The target was an ImmA/IrrE family metallo-endopeptidase from Phycisphaerales, possibly a single domain of it.

Target sequence: MALRYEEMTRTMLAEYGVRVRKWRTSMSGVAWQVTYHDGTVARLIEAPRPRGPMSAAVFLHEIGHHAIGFRTYSPRCLEEYHAWAFALEQMHRWDLNVTESVRRRMHASLSYAVHKALRRGLLNLPPELIPFRDPPAPRAPAPNTPAPKTLVP

Starting nanobody, numbered sequentially along the chain: QVQLVESGGGLVQAGGSLRLSCAASGRISISSAMGWFRQAPGKEREFVAVVIELFEATDYAHSVKGRFTISRDNAKNTVYLQMNSLKPEDTAVYYCAVWETSPVLSSFYYWGQGTQVTVSS

A model of the two together, with the target as the first chain:
């Protein structure tokens, strides 16, 4: 497993021409590109280093923005949908475990993007995003487990 | 090109059940939404249920949640709508749909021709 995450990381960065500005200690990321005056492009991310399912999903989501191309999809929530679709497809390609926690993170992330779009006046939600209109259902806590903190993407 | 063929509609008593099927021909992306819409006489077409294979995600219109279940048989490229506890308000033509959103091409649905569901009192 550890070698598979390392090989995936190296391969995905090379395949999409992406450079990591910073490996984050949090399970969050960002993707952007810089276009220089001579027309050359730098493709950049910050992401957690893939060491398990969650860090791999977040990393691949940021690669996904470069893979699909910025502004290829509109509105922004549809771009997020396709960036997460890319991440899932790559997790299957690399035989990585798509855990329930990863699926809940994707759902929460997409729900946040949908809510933002609706608040800003989106009238017609693409049907692909309908299942993500509401946040994921709360997990049933174990009887002796402290109440979880609310996570926001 | 995708063609969608619905079956399983008919006349049923209130409280009864029906199972609709939608067989798809052609290739459908696993990230595309597949689902059901319905249109009652004099009303606009409304969303009923959706499934997305890649995300293992489903959702339902408020009016059918808990009574209807959408499922997919990947081997048969077929989507099902199990409709239980049917009410006269569920009377409509039910359409199978596949939604594809493309920034290069206009967003559009592939639609089936529809199957009539009539729920009598």
């Amino acid at each position: 497993m550890a070698l598979r995450y390392e090989e995936m990381t190296r391969t995905m960065l090379a395949e999409y021409g992406v450079r990591v500005r910073k490996w984050r200690t949090s399970m969050s990321g960002v993707a952007w590109q810089v276009t220089y005056h001579d027309g050359t492009v730098a493709r950049l991310i910050e992401a957690p280093r893939p060491r398990g399912p969650m860090s791999a999903a977040v990393f691949l989501h940021e690669i996904g923005h470069h893979a699909i191309g910025f502004r290829t999809y509109s509105p922004r929530c549809l771009e997020e949908y396709h960036a997460w679709a890319f991440a899932l497809e790559q997790m299957h390609r690399w035989d990585l475990n798509v855990t329930e926690s990863v699926r809940r993170r994707m759902h929460a992330s997409l729900s946040y993007a949908v809510h933002k779009a609706l608040r800003r006046g989106l009238l017609n939600l693409p049907p692909e995003l309908i299942p993500f209109r509401d946040p994921p259902a709360p997990r049933a806590p174990a009887p002796n487990t402290p109440a979880p903190k609310t996570l926001v993407p | 090109q995708v063609q969608l063929v619905e079956s399983g509609g008919g006349l049923v008593q209130a409280g009864g059940s029906l199972r609709l099927s939608c067989a798809a021909s052609g290739r459908i992306s696993i990230s595309s939404a597949m689902g059901w819409f319905r249109q009652a006489p004099g009303k606009e077409r409304e969303f009923v249920a959706v499934v997305i294979e890649l995300f293992e995600a489903t959702d339902y219109a408020h009016s059918v949640k808990g009574r209807f279940t959408i499922s997919r048989d990947n081997a048969k490229n077929t989507v099902y709508l199990q409709m239980n506890s049917l009410k006269p308000e569920d009377t409509a033509v039910y359409y199978c749909a596949v939604w594809e959103t493309s920034p290069v091409l206009s967003s559009f649905y592939y639609w089936g021709q529809g199957t009539q569901v009539t729920v009598s009192s």

All structures and binding outcomes here were computed, not measured, with each design judged by scoring its predicted complex.

## Design 1: E56Q/Y109W

E56Q/Y109W was far inferior to the starting design by the score. In the binder, CDR2 Glu56 had formed a salt bridge with target Arg103, and CDR3 Tyr109 had rested against target Pro127. The variant could not be placed reliably on the target. Removing the charge opposite Arg103 was a plausible cause, but the larger ring at 109 could not be ruled out.

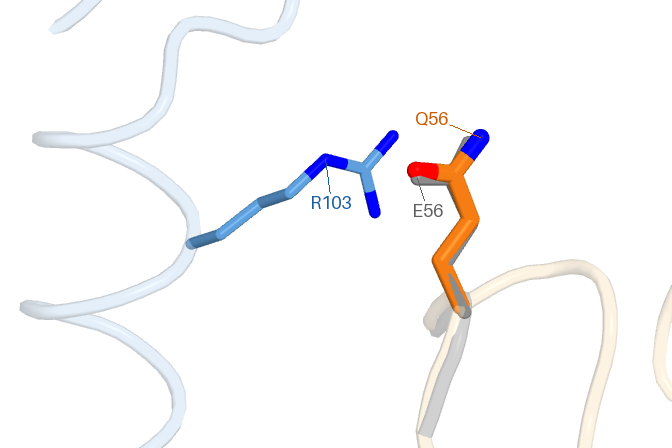
E56Q beside target Arg103, with the old side chain in gray, the new one in orange and target residues in blue. Dashes in these pictures mark polar contacts in a single prediction; the discussion ignores those that don't recur across predictions.

## Design 2: S31R

The single substitution S31R proved superior by the score and became the parent. CDR1 Ser31 had offered only a backbone hydrogen bond to target Tyr81. Arginine kept that bond and added packing against Ala85, suggesting that a longer side chain could use helix surface beyond serine's reach.

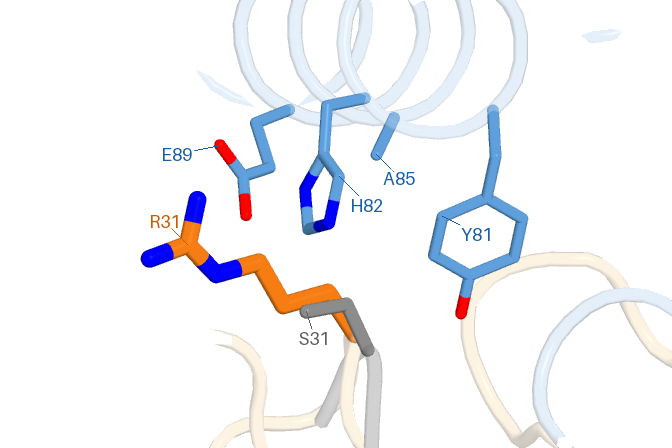
S31R with target Tyr81, His82, Ala85 and Glu89.

## Design 3: I52M/T101D

By the score, I52M/T101D was far inferior to the parent. CDR2 Ile52 had sat against target Tyr81, Glu128 and Pro131, while CDR3 Thr101 had touched Leu78 and hydrogen-bonded to Glu128. No trustworthy complex was predicted. Aspartate may have been repelled by Glu128, and flexible methionine may have fitted less well than branched isoleucine.

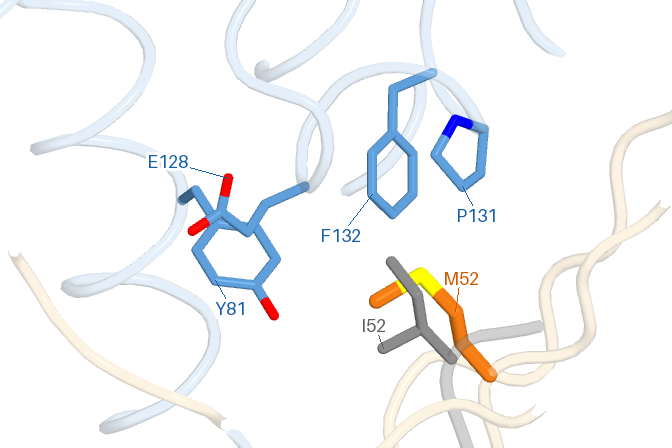
I52M among target Tyr81, Glu128, Pro131 and Phe132.

## Design 4: R31L/I52W

R31L/I52W also scored as far inferior. Its binding mode was too uncertain to show what became of Arg31's contacts with target Tyr81 and Ala85, or of the packing around Ile52. Tryptophan may have been too bulky for the space between Tyr81 and Pro131, though the loss of arginine could also have contributed.

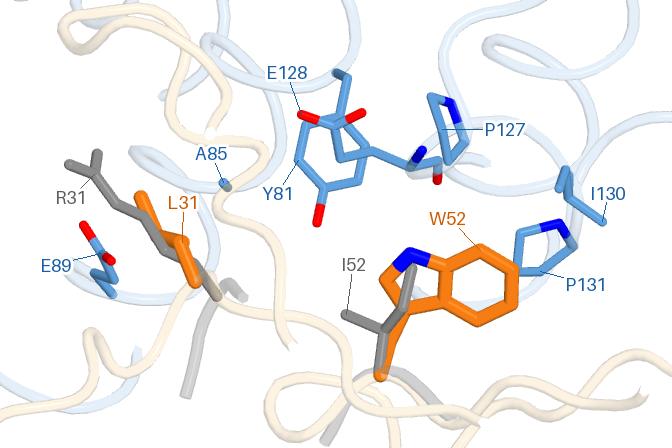
R31L/I52W laid onto the parent's pose, near target Tyr81, Ala85, Glu128 and Pro131.

## Design 5: W99H/T101S

W99H/T101S was far superior by the score, and both CDR3 substitutions were carried forward. Trp99 had packed against target Pro127 and Glu128; histidine did the same and also hydrogen-bonded to Glu128. Ser101 kept threonine's bond to Glu128, gained one to His82, and touched Tyr73 in place of Leu78. Elsewhere, binder Ala33 reached Pro127, while Leu54 lost its backbone bond to Arg103. Smaller polar side chains appeared to suit the surroundings of Glu128, but neither substitution could be credited alone.

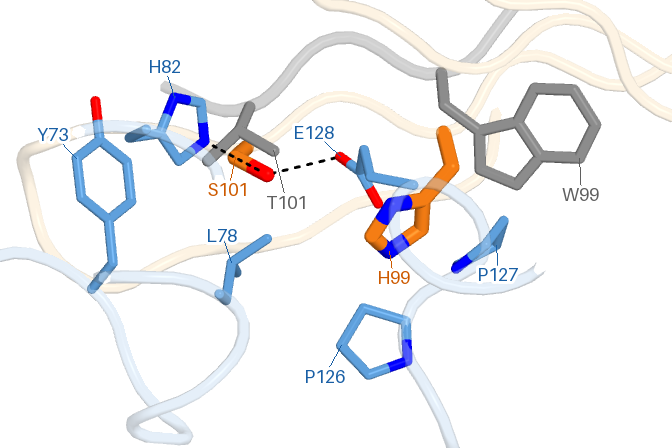
W99H/T101S with target Tyr73, Leu78, His82, Pro127 and Glu128.

## Design 6: D59L/S101R

The score ranked D59L/S101R inferior to the new parent. In CDR2, Leu59 lay against target Ile130 and Pro131 just as aspartate had. Arg101 formed a salt bridge with Glu128 and touched Leu78, but gave up serine's contacts with Tyr73 and His82. Binder Leu54 regained its bond to Arg103, while Ala33 and framework Phe47 lost their packing on the target loop from Pro127 to Ile130. The salt bridge apparently did not make up for the looser fit.

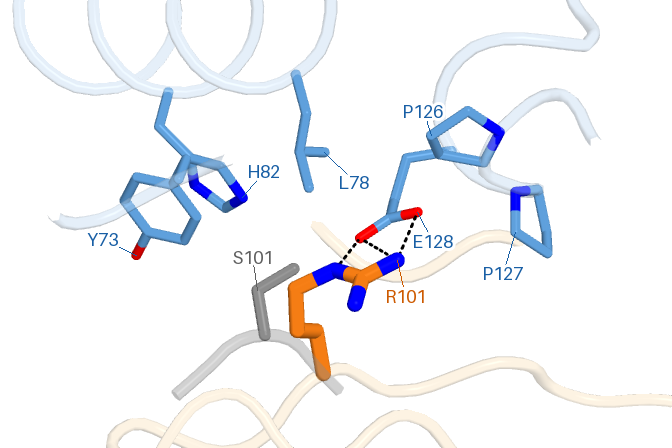
S101R with target Tyr73, Leu78, His82 and Glu128.

## Design 7: F55Q/H99R

With F55Q/H99R, the design was far inferior by the score. CDR2 Phe55 had occupied a hydrophobic pocket formed by target Tyr81, Trp84, Ala85, Leu88, Leu110 and Phe132, and His99 had bonded to Glu128. The prediction did not settle on a dependable pose. Polar glutamine was probably a poor match for that pocket, although arginine at 99 may have been equally responsible.

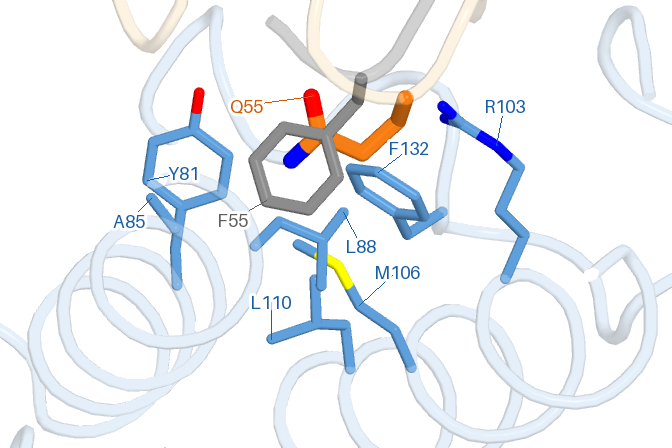
F55Q among target Tyr81, Ala85, Leu88, Leu110 and Phe132.

## Design 8: R31K/L54K

R31K/L54K came out far inferior by the score. In the current parent, Arg31 also hydrogen-bonded to target His82 and formed a salt bridge with Glu89; lysine kept only the Tyr81 and Ala85 contacts. CDR2 Leu54 had covered Ala85, Leu88 and Glu89, whereas Lys54 touched only Glu89, without a salt bridge. Neighboring Phe55 exchanged Trp84 for Met106. Both lysines thus engaged less of the helix than the residues they replaced.

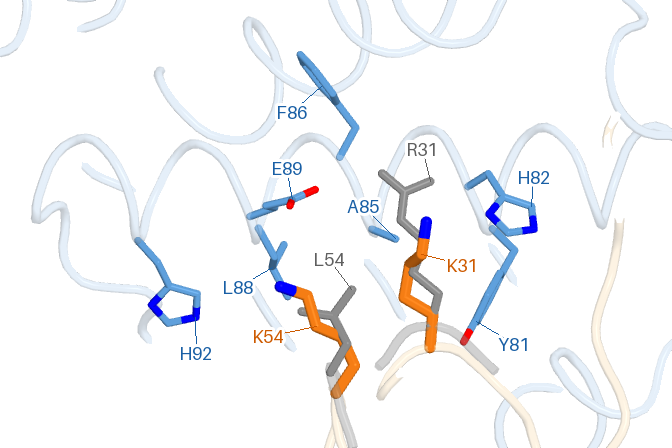
R31K/L54K with target Tyr81, His82, Ala85, Leu88 and Glu89.

## Design 9: R31L/A33K

The CDR1 pair R31L/A33K was far inferior to the parent by the score, and its placement on the target was unresolved. Leucine could not supply arginine's side-chain bonds to target His82 and Glu89. Ala33 had fitted closely against Pro127 and Glu128, so lysine may have lacked room there despite the nearby negative charge.

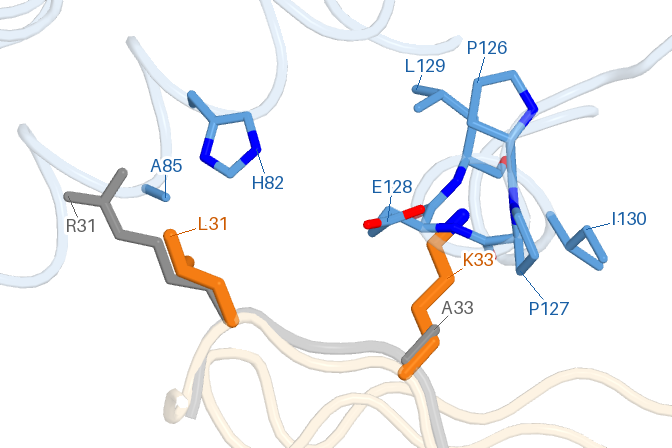
R31L/A33K laid onto the parent's pose, near target His82, Ala85, Pro127 and Glu128.

## Design 10: S101D/P103L

S101D/P103L scored as inferior. Asp101 only grazed target Tyr73, His82 and Glu128, losing both of serine's hydrogen bonds. Further along CDR3, Leu103 packed against Thr72 and Tyr73, which proline had scarcely reached in the parent. That gain did not rescue the design. As in design 3, an acid beside Glu128 was a likely liability, though replacing proline may also have loosened the loop.

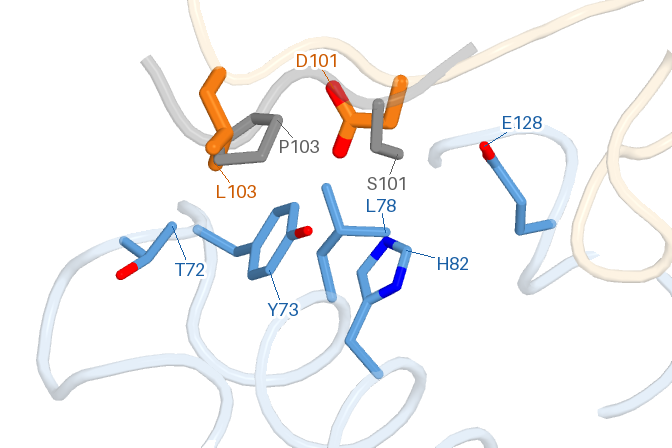
S101D/P103L with target Thr72, Tyr73, His82 and Glu128.

## Design 11: L54V/H99R

By the score, L54V/H99R was far inferior. The shorter Val54 retained target Leu88 but no longer reached Ala85 or Glu89. Arg99 preserved histidine's packing and replaced its hydrogen bond to Glu128 with a salt bridge, yet binder Ala33 lost Pro127 and Val50 lost Ile130. As in design 6, an arginine paired with Glu128 coincided with poorer packing along the adjoining loop.

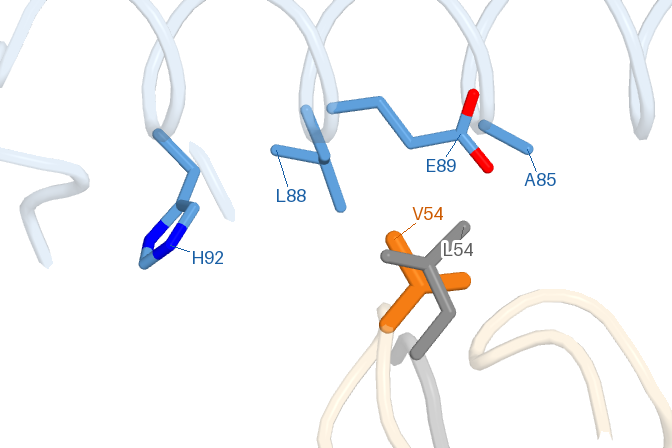
L54V with target Ala85, Leu88 and Glu89.

## Design 12: R31K/Y109W

R31K/Y109W was about level with the parent by the score and was not adopted. Lys31 kept the backbone bond to target Tyr81 and packed on His82 and Ala85, but lacked arginine's side-chain bonds. Trp109 touched Pro127 as tyrosine had, and binder Leu54 recovered its backbone bond to Arg103. Unless their effects canceled, both substitutions were tolerated. This pointed toward L54K as the main problem in design 8 and, less firmly because the parent differed, toward E56Q in design 1.

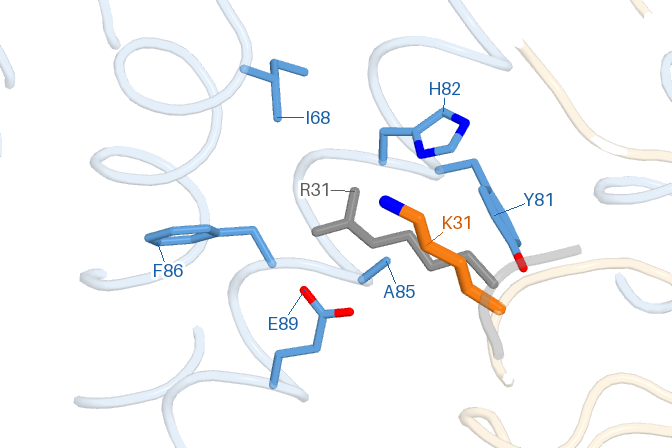
R31K with target Tyr81, His82, Ala85 and Glu89.

## Design 13: D59L

On its own, D59L was far inferior by the score. Leucine again matched aspartate's packing on target Ile130 and Pro131, while binder Ala33 lost Glu128 and Leu54 regained its bond to Arg103. These small shifts did not explain so large a drop, nor why design 6 suffered less. One possibility was that aspartate's charge complemented nearby target Arg133.

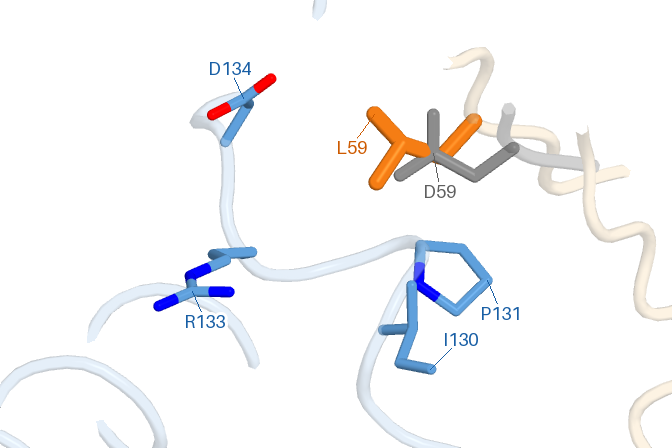
D59L with target Ile130, Pro131, Arg133 and Asp134.

## Design 14: F55L/S102R

The score placed F55L/S102R as inferior to the parent. Leu55 kept target Tyr81 and Phe132, and gained Met106 and a backbone bond to Arg103, but lost Trp84, Ala85, Leu88 and Leu110. It probably underfilled the pocket. In CDR3, Arg102 made only glancing contact near Tyr73, much like serine, although binder Val104 gained a backbone-to-backbone hydrogen bond with Thr72.

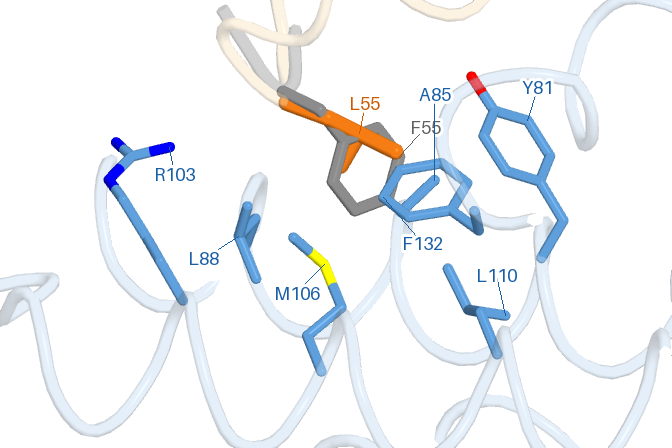
F55L among target Tyr81, Leu88, Arg103, Met106, Leu110 and Phe132.

## Design 15: F55W/S102R

F55W/S102R was superior by the score, and both substitutions were kept. Trp55 retained all of phenylalanine's pocket contacts, added target Met106 and hydrogen-bonded to Tyr81, while binder Ala57 lost Phe132. Arg102 again hardly touched the target, and the bond between Val104 and target Thr72 reappeared. Because design 14 shared S102R, the comparison showed that tryptophan was favored over leucine at 55, probably for filling the pocket more completely. The contribution of Arg102 itself was not isolated.

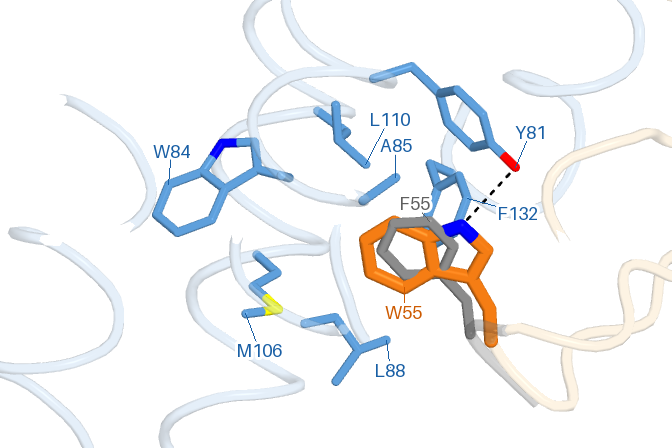
F55W among target Tyr81, Trp84, Ala85, Leu88, Met106, Leu110 and Phe132.

## Overall result

Design 15 was the best overall. It carried S31R/F55W/W99H/T101S/S102R, was far superior to the starting nanobody by the score, and had a confidently predicted interface.

Final sequence: QVQLVESGGGLVQAGGSLRLSCAASGRISIRSAMGWFRQAPGKEREFVAVVIELWEATDYAHSVKGRFTISRDNAKNTVYLQMNSLKPEDTAVYYCAVHESRPVLSSFYYWGQGTQVTVSS

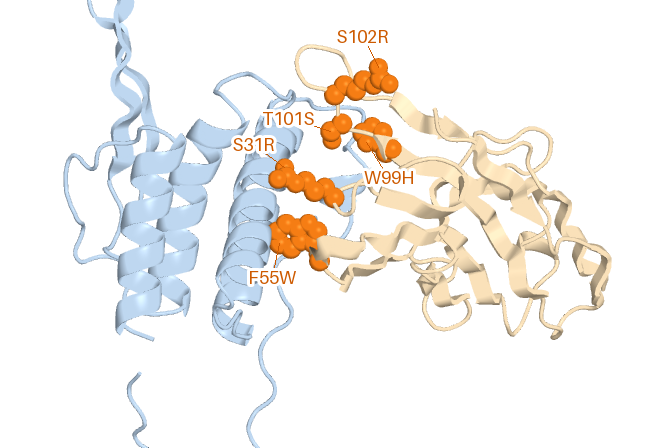
The whole final complex, with the target in pale blue, the binder in pale orange and side chains that differ from the start as orange spheres.

## What the predictions favored

On the target's helical face, the predictions favored a large aromatic at binder position 55, preferably tryptophan, in the pocket between target Tyr81, Leu88, Leu110 and Phe132. Beside it, they favored leucine at 54 over Ala85 and Leu88, and a long basic residue at 31. Arginine there reached His82 and Glu89, though lysine appeared tolerable.

Around target Glu128, they favored compact hydrogen-bonding residues, namely His99 and Ser101, with binder Ala33, Phe47, Val50 and Ile52 packed along the Pro127 to Pro131 loop. Asp59, which formed a salt bridge with target Arg133 in the final model, was worth keeping, as was Glu56 on weaker evidence.

Leucine at 59 was the clearest thing to avoid. Designs also fared poorly with an acid at 101, arginine at 99 or 101, leucine at 31, larger or more flexible residues at 33 or 52, and smaller or polar ones at 54 or 55. Those warnings came from paired substitutions and were therefore less certain.